# A helical minibinder against anthranilate synthase component II

The surface this binder covers on bacterial anthranilate synthase component II runs from the edge of a β-sheet, across a loop, to a short helix. It offers exposed backbone and asparagines at one end, and aromatic rings among acidic side chains at the other.

The target sequence: MNILLLDNNDSFTYNIVDLFRKFKNINLVVKSSFEDQSYLEFFDKFIISPGPGLPKDFPHIFEVIKYCEKNQKPLLGVCLGLQSIAQYFGGYLFRLENVVHGQKKEIQIIENSLLYKGLEKNIKVGLYHSWAVDTDKVPSCLKTTSLSKDNIIMSLEHKNLPIYGVQYHLESFLSKYGYNIVSNFLEI

The starting binder, 65 residues long: MDRAKREIKDLIKKINEARKKGDKKKAKKVVEKAKKKLKENDFPEYFKDILEEIIEQIEEWLKEN

Predicted starting complex, target first:
């Protein structure tokens, strides 16, 4: 199984790489850019890393999302990646009043999801973000699968395509179930 | 149709199948074939890069007990 990790200048990309390297029978290729969509044809699944800034600052993110939408390829967006998926499908972002930096928070799984198979309804995750998806303007093709206690969207997925996003850093040591979530994604 | 892309995809597929079966002898043969094709063929640079990256990861697997 060939996996592309699109690295968006994320200082913790190495932690994502380490998490995926625990799985057998995968090739994880890490790139920050590519020539054109013919490069994407070599991969079975796609991951969009966290990163500084907004989705508009990283044009390759939308190229990967578009490719996965057209070709029904599994996609997992982390932090910035969730925000980019939401925006691509017509959602909106808002700036948090208080920046969340390195906080362990409980989230509630509110919908059945292949990503959360076998997990408890409430899990603890690491949060490192200043933007969130507008809860009142979720695109109709997406569904919310987890929320924080403050009703901040913590995960989204496409209703018909294997496209998933998580707001939390599944690669953080604060996210106890990161291995399980990655394992579930690799089975999709 | 891009012949170079098809050849690289076929090599990657054979490598992945050999690893999935745990067939280290076959994996070594396919890796040596892939390295030979990289030397002999004028593949586009970004296609060479993906094949080289996958070879590196398979060679790490081949060193495991």
């Amino acid at each position: 199984m060939n996996i592309l990790l699109l690295d968006n200048n994320d200082s913790f990309t190495y932690n994502i790489v380490d998490l995926f390297r625990k799985f057998k029978n995968i090739n994880l290729v890490v790139k920050s850019s590519f020539e054109d969509q013919s490069y994407l044809e070599f991969f079975d699944k796609f991951i969009i890393s966290p990163g500084p800034g907004l989705p508009k600052d990283f044009p390759h993110i939308f190229e990967v999302i578009k490719y996965c939408e057209k070709n029904q390829k599994p996609l997992l967006g982390v932090c910035l990646g969730l925000q980019s998926i939401a925006q691509y499908f017509g959602g909106y972002l808002f700036r948090l009043e208080n920046v969340v930096h390195g906080q362990k928070k409980e989230i509630q799984i509110i919908e059945n999801s292949l990503l959360y198979k076998g997990l408890e309804k409430n899990i603890k995750v690491g949060l490192y973000h200043s933007w969130a998806v507008d809860t009142d303007k979720v695109p109709s093709c997406l569904k919310t699968t987890s929320l924080s206690k403050d009703n901040i969207i913590m995960s989204l997925e496409h209703k018909n395509l294997p496209i998933y996003g998580v707001q939390y850093h599944l690669e953080s040591f604060l996210s106890k179930y990161g291995y399980n979530i990655v394992s579930n994604f690799l089975e999709i | 149709m891009d012949r170079a892309k098809r050849e690289i995809k076929d090599l990657i597929k054979k490598i992945n199948e050999a690893r999935k079966k745990g067939d280290k002898k076959k994996a070594k043969k396919v890796v040596e074939k892939a390295k030979k094709k990289l030397k002999e063929n004028d593949f586009p640079e970004y296609f060479k890069d993906i094949l080289e990256e996958i070879i590196e990861q398979i060679e790490e697997w081949l060193k495991e007990n």

All structures and binding effects here are calculated rather than measured, and only experiments could confirm them.

The binder's first helix lays Lys5, Ile8 and Lys9 against the target's helix, while its Asn16 and Arg19 reach the sheet edge. Its third helix spans the same surface, from Tyr46 to Gln57. Each variant is built on the incumbent, the best design so far, and compared with it.

## The two contacting helices

What happens with tyrosine in place of the binder's Lys5, aspartate in place of Lys20 and tryptophan in place of Phe47? Predicted affinity is lower. Lys5 pairs with the target's Glu41 and touches Phe42, whereas Tyr5 finds no lasting partner. Asp20, like the lysine, only grazes the target's Asn25. Trp47 keeps the contact with Phe42, adds Tyr39 and hydrogen-bonds to Ser38, while the binder's Leu51 replaces Ile8 against Phe42. The bulkier ring may rearrange its neighbours, but no one swap can be blamed.

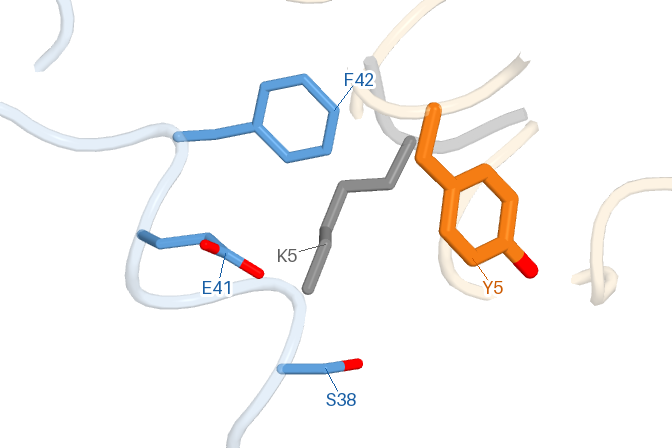
Tyrosine in place of Lys5 near the target's Ser38, Glu41 and Phe42, with the old side chain gray, the new one orange and target residues blue. Dashes in these pictures mark polar contacts in a single prediction; some don't hold up in repeat predictions, and the text doesn't count them.

How does the binder fare with glutamate in place of Tyr46, leucine in place of Ile50 and asparagine in place of Gln57? The combination is predicted to weaken binding greatly, and no reliable complex emerges. In the incumbent, Tyr46 lies against the target's Glu35 and Tyr39, Ile50 against Phe42 and Phe43, and Gln57 hydrogen-bonds to the backbone of Leu28. A shorter amide might fall short of that backbone, though the whole length of the helix changes at once.

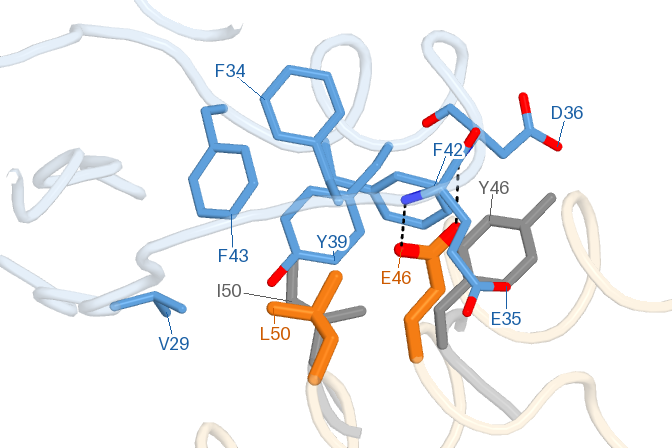
Glutamate in place of Tyr46 and leucine in place of Ile50, with the target's Glu35, Tyr39, Phe42 and Phe43.

And isoleucine in place of Arg19, with tyrosine in place of Lys20? Predicted affinity is far lower, and the binder's placement becomes uncertain. Arg19 rests on the target's Asn25 and Ile26 and hydrogen-bonds to Asn27 and the Ile26 backbone. Isoleucine's side chain cannot make such bonds, a plausible cause, although Tyr20 may contribute.

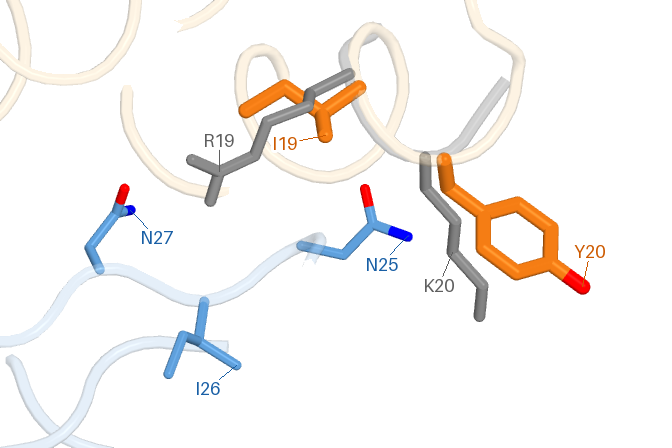
Isoleucine in place of Arg19 and tyrosine in place of Lys20, overlaid on the earlier design's pose beside the target's Asn25, Ile26 and Asn27.

What about glutamate in place of Lys20, alone? This swap is predicted to strengthen binding, and the variant becomes the incumbent. Where lysine only brushes the target's Asn25, glutamate settles against it. The closer fit may help, but no new hydrogen bond or salt bridge to the target explains the gain.

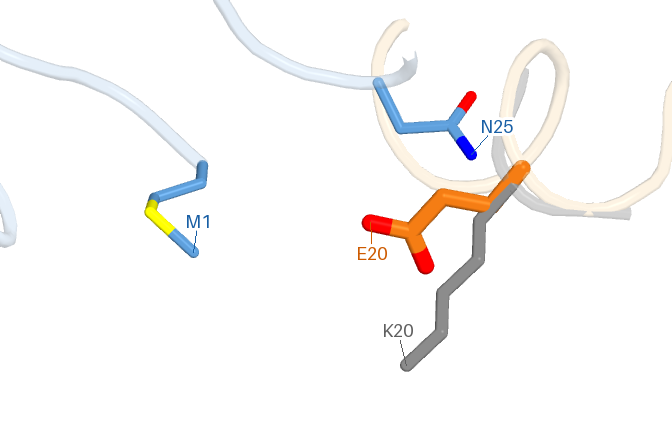
Glutamate in place of Lys20, with the target's Met1 and Asn25.

## Around the target's short helix

What does asparagine in place of Tyr46 do? Predicted affinity is higher, and Asn46 is carried forward. The smaller residue gives up the target's Glu35 but stays against Tyr39, and the binder's Phe47 now reaches Ser38. A compact polar side chain may let the two helices sit together more comfortably.

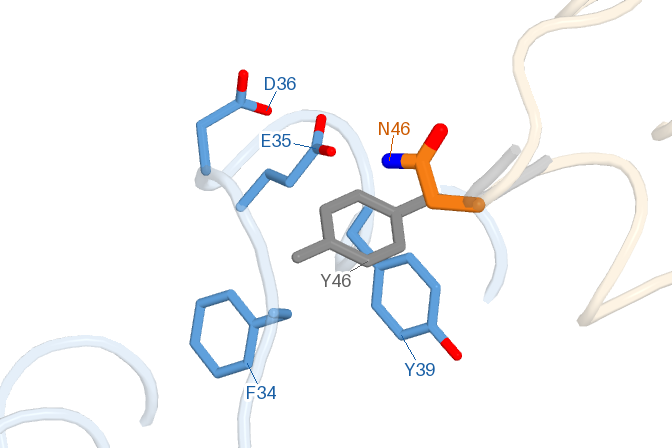
Asparagine in place of Tyr46, with the target's Phe34, Glu35, Asp36 and Tyr39.

Suppose we put glycine in place of Lys5, methionine in place of Lys9 and leucine in place of Ile50? Predicted affinity is much lower, with no dependable binding arrangement. In the incumbent, both lysines form salt bridges with the target's Glu41, Lys9 also hydrogen-bonds to its backbone, and Ile50 sits among Tyr39, Phe42 and Phe43. Removing both positive charges together may be the trouble, but the swaps are not separated.

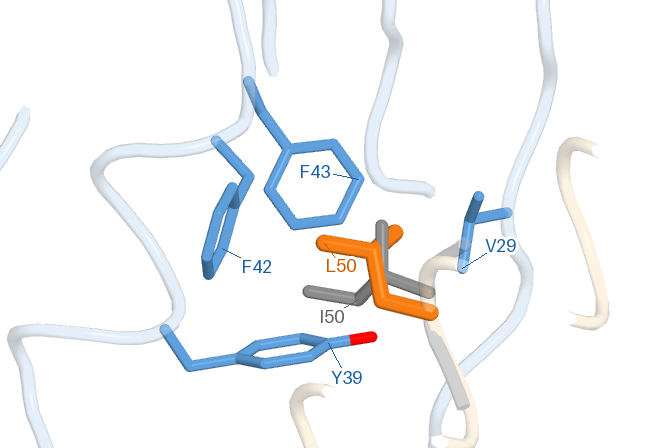
Leucine in place of Ile50, with the target's Val29, Tyr39, Phe42 and Phe43.

What follows from methionine in place of Lys9 with tyrosine in place of Phe47? Predicted affinity is about the same, so the incumbent stays. Met9 keeps the target's Phe42 but loses every link to Glu41. Tyr47 also keeps Phe42, and its hydroxyl turns a simple contact with Ser38 into a hydrogen bond. A loss and a gain may cancel, or both may be small.

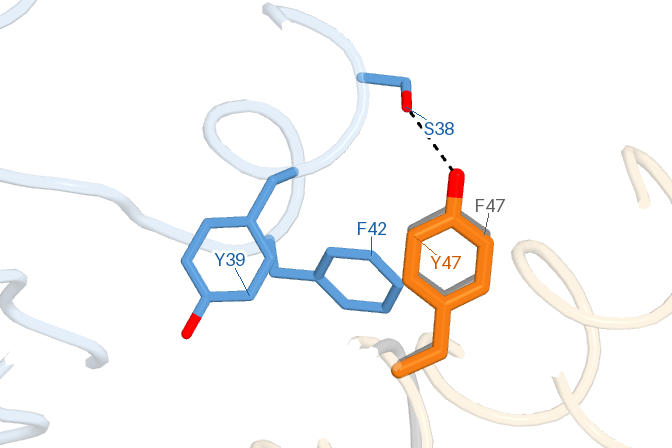
Tyrosine in place of Phe47, with the target's Ser38, Tyr39 and Phe42.

## Both ends of the interface

Now what of tyrosine in place of Arg19 and valine in place of Phe47? The pair is predicted to weaken binding severely, leaving the complex poorly defined. Tyrosine is unlikely to reproduce arginine's hydrogen bonds to the target's Ile26 and Asn27, and valine lacks the ring that reaches Ser38 and Phe42. Either loss could matter.

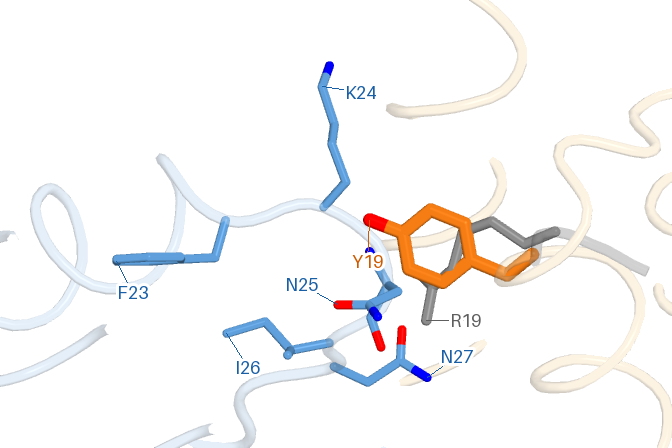
Tyrosine in place of Arg19, with the target's Asn25, Ile26 and Asn27 among the residues drawn.

Where do glycine in place of Lys5, aspartate in place of Asn46 and serine in place of Glu53 take us? Predicted affinity is higher, and all three swaps enter the incumbent. Asp46 keeps the target's Tyr39, adds Phe34, forms a salt bridge with Lys31 and hydrogen-bonds to the Glu35 backbone. Ser53 touches Val29 as the glutamate did.

Gly5 loses the salt bridge to the target's Glu41 and scarcely reaches Phe42, but the binder's Met1 moves against both. The binder's Lys9 lies less closely on Glu41, and its Phe47 leaves Ser38. The new polar bonds of Asp46 are an attractive explanation, though that swap is not tested alone.

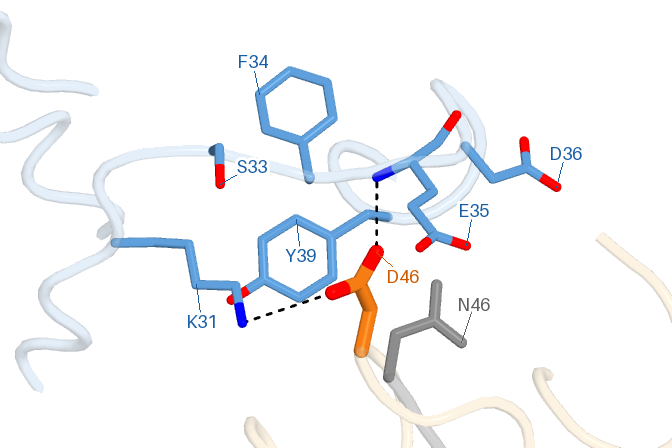
Aspartate in place of Asn46, with the target's Lys31, Phe34, Glu35 and Tyr39 among the residues drawn.

What comes of tyrosine in place of Phe47 together with leucine in place of Ile50? They are predicted to strengthen binding, and both are kept. Tyr47 adds a hydrogen bond to the target's Ser38 while staying on Phe42. Leu50 retains Tyr39, Phe42 and Phe43 and extends to Val29, perhaps filling this hydrophobic patch better. The credit belongs to the pair. Leu50 also appears in two earlier variants with much lower predicted affinity, so a swap cannot be judged apart from its company.

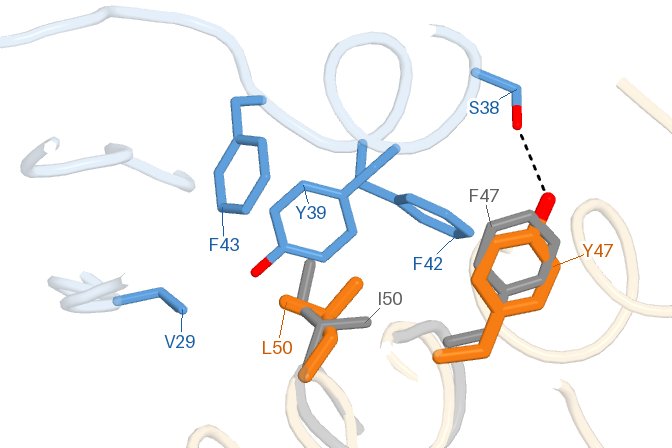
Tyrosine in place of Phe47 and leucine in place of Ile50, with the target's Val29, Ser38, Tyr39, Phe42 and Phe43.

## The middle helix and the sheet edge

Does arginine in place of the binder's Glu32 make a difference? Predicted affinity is essentially unchanged, and the swap is not kept. Neither side chain on this middle helix stays in touch with the target, which probably explains why reversing the charge does so little.

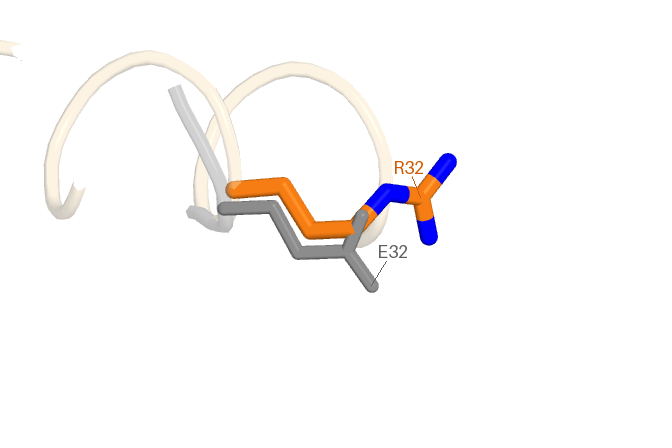
Arginine in place of Glu32, with no target residue near enough to draw.

What is the effect of glutamine in place of Asn16? Predicted affinity is far lower, and the binder has no trustworthy position on the target. Asn16 hydrogen-bonds to the target's Asn2 and Asn27. Glutamine offers the same amide one carbon farther out, so the result suggests that this site needs a precise length as well as suitable chemistry.

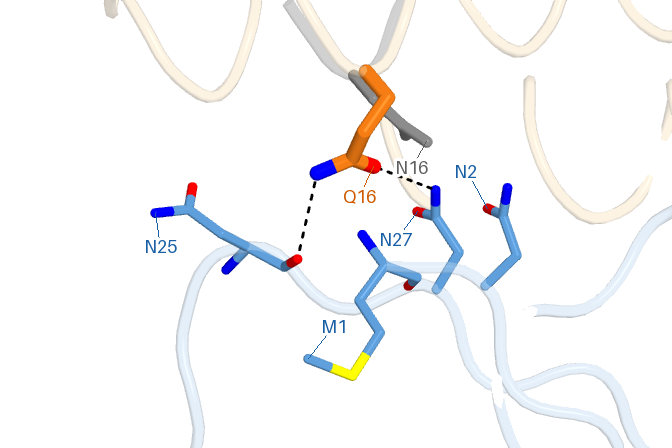
Glutamine in place of Asn16, with the target's Met1, Asn2, Asn25 and Asn27.

And leucine in place of Gln57? It is predicted to weaken binding sharply. Leucine still lies against the target's Asn27 but cannot hydrogen-bond to the Leu28 backbone. The binder's Arg19 also loses its bond to the Ile26 backbone, while Asp46 gains contact with Glu35. An exposed strand edge has backbone groups that need partners, and covering them with hydrocarbon is probably a poor substitute.

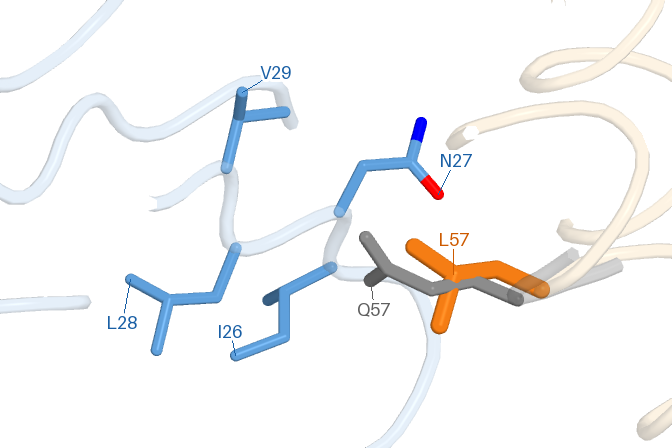
Leucine in place of Gln57, with the target's Ile26, Asn27, Leu28 and Val29.

## The first helix and the binder's loops

What changes with valine in place of Ile8? Predicted affinity stays about level, and the incumbent stands. Valine is one carbon smaller yet still meets the target's Phe42, so either branched side chain appears to serve.

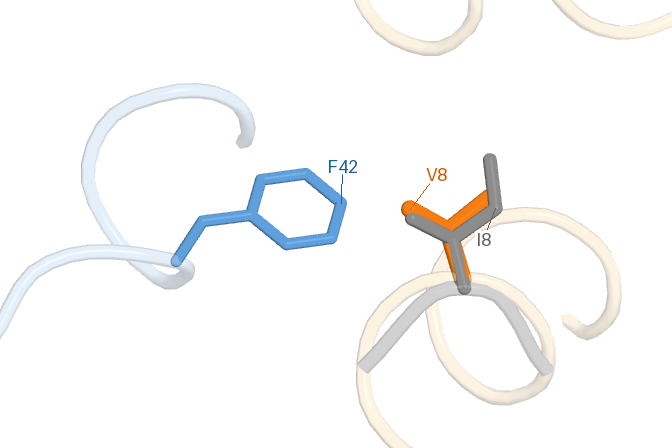
Valine in place of Ile8, beside the target's Phe42.

How about phenylalanine in place of Leu11? Predicted affinity hardly moves, and Leu11 stays. Although this position lies on a contacting helix, neither residue engages the target, so the larger ring adds no interface.

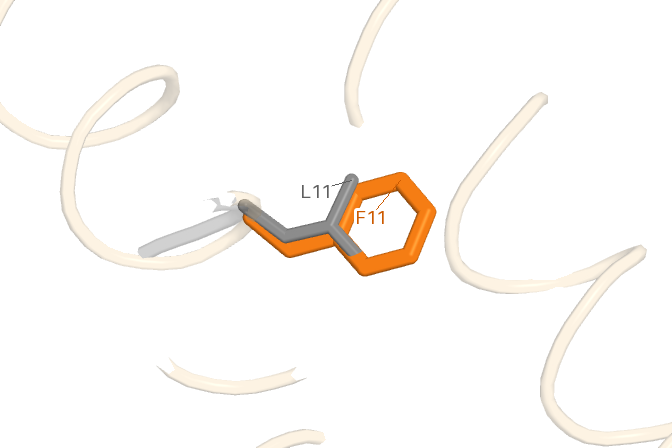
Phenylalanine in place of Leu11, with no target residue within drawing range.

Do serine in place of the binder's Asp2 and isoleucine in place of its Asn41 matter? Together they leave predicted affinity much as it was, and neither is adopted. Both positions lie in loops and make no sustained contact with the target, before or after.

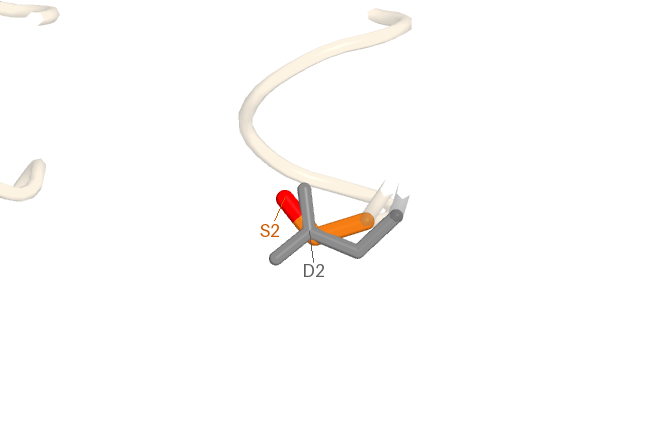
Serine in place of Asp2, with no target residue close enough to show.

## The binder's charged side chains

What does arginine in place of the binder's Lys26 bring? There is no appreciable change in predicted affinity, so lysine remains. The swap preserves the positive charge, and neither residue holds any contact with the target.

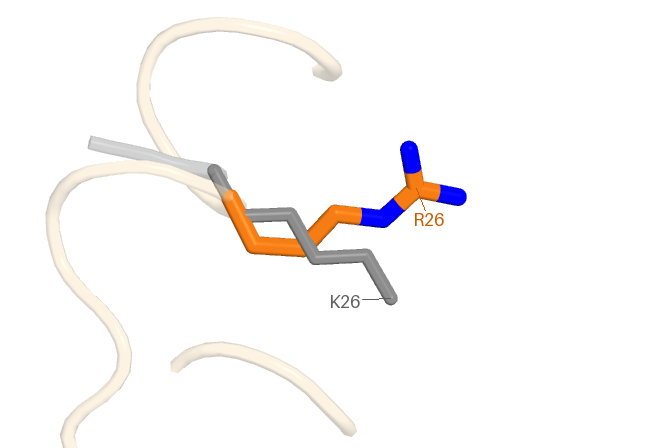
Arginine in place of Lys26, with no target residue near enough to appear.

What happens with lysine in place of Arg19, tyrosine in place of Asp46 and serine in place of Asp49? Predicted affinity is much lower, and no convincing complex forms. In the incumbent, both aspartates pair with the target's Lys31, and these swaps remove both charges, outweighing any relief from moving Asp46's charge away from the target's Glu35. Lysine keeps Arg19's charge but lacks the forked group that bonds to Ile26 and Asn27. Either end of the interface could be responsible.

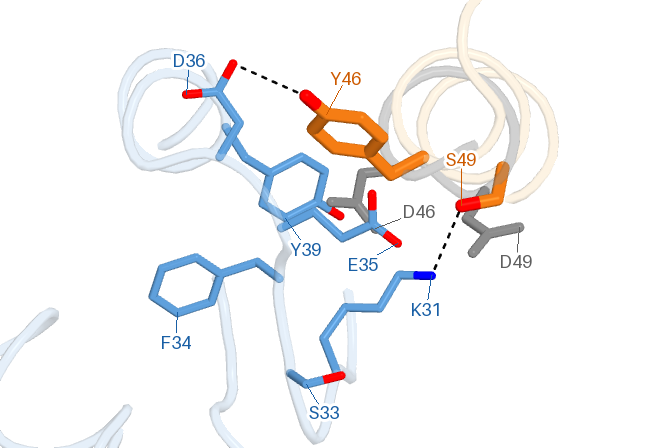
Tyrosine in place of Asp46 and serine in place of Asp49, with the target's Lys31, Phe34, Glu35 and Tyr39 among the residues drawn.

## What this target asks of a binder

The best design overall carries Gly5, Glu20, Asp46, Tyr47, Leu50 and Ser53. Its predicted affinity is far higher than the starting binder's, and its interface is modelled with confidence.

Its sequence: MDRAGREIKDLIKKINEAREKGDKKKAKKVVEKAKKKLKENDFPEDYKDLLESIIEQIEEWLKEN

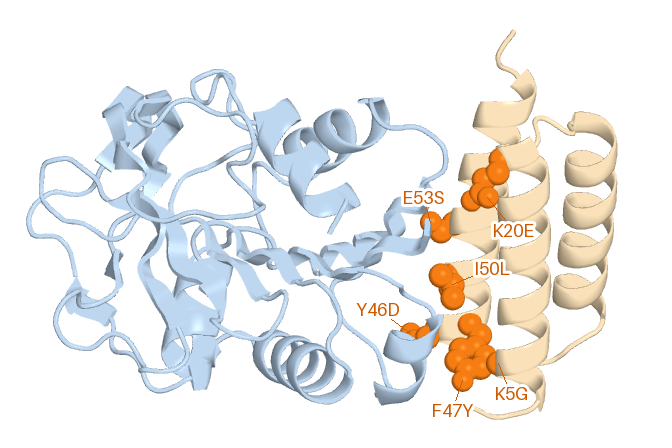
The final complex, with the target pale blue, the binder pale orange and side chains that differ from the start as orange spheres.

At the sheet edge, the predictions favor well-placed hydrogen bonds: the binder's Asn16 to the target's Asn2 and Asn27, Gln57 to the Leu28 backbone, and Arg19 to Asn27 and the Ile26 backbone. The evidence for Asn16 and Gln57 comes from single swaps, whereas Arg19 changes only alongside other residues. Next door, glutamate at binder position 20 is preferred to lysine against Asn25.

Around the target's helix, the predictions favor hydrophobic cover for Phe42, supplied by the binder's Met1, Ile8, Tyr47 and Leu50, with Tyr47 also bonding to Ser38 and Leu50 reaching Val29, Tyr39 and Phe43. They favor a small polar residue at binder position 46, with aspartates there and at 49 facing the target's Lys31. The binder's Lys9 stays bonded to the Glu41 backbone.

The predictions argue against lengthening Asn16 or making Gln57 hydrophobic and, less firmly, against replacing Arg19, removing both lysines near the target's Glu41 or removing both aspartates near its Lys31. The swaps tried only at positions away from the target offer no predicted gain.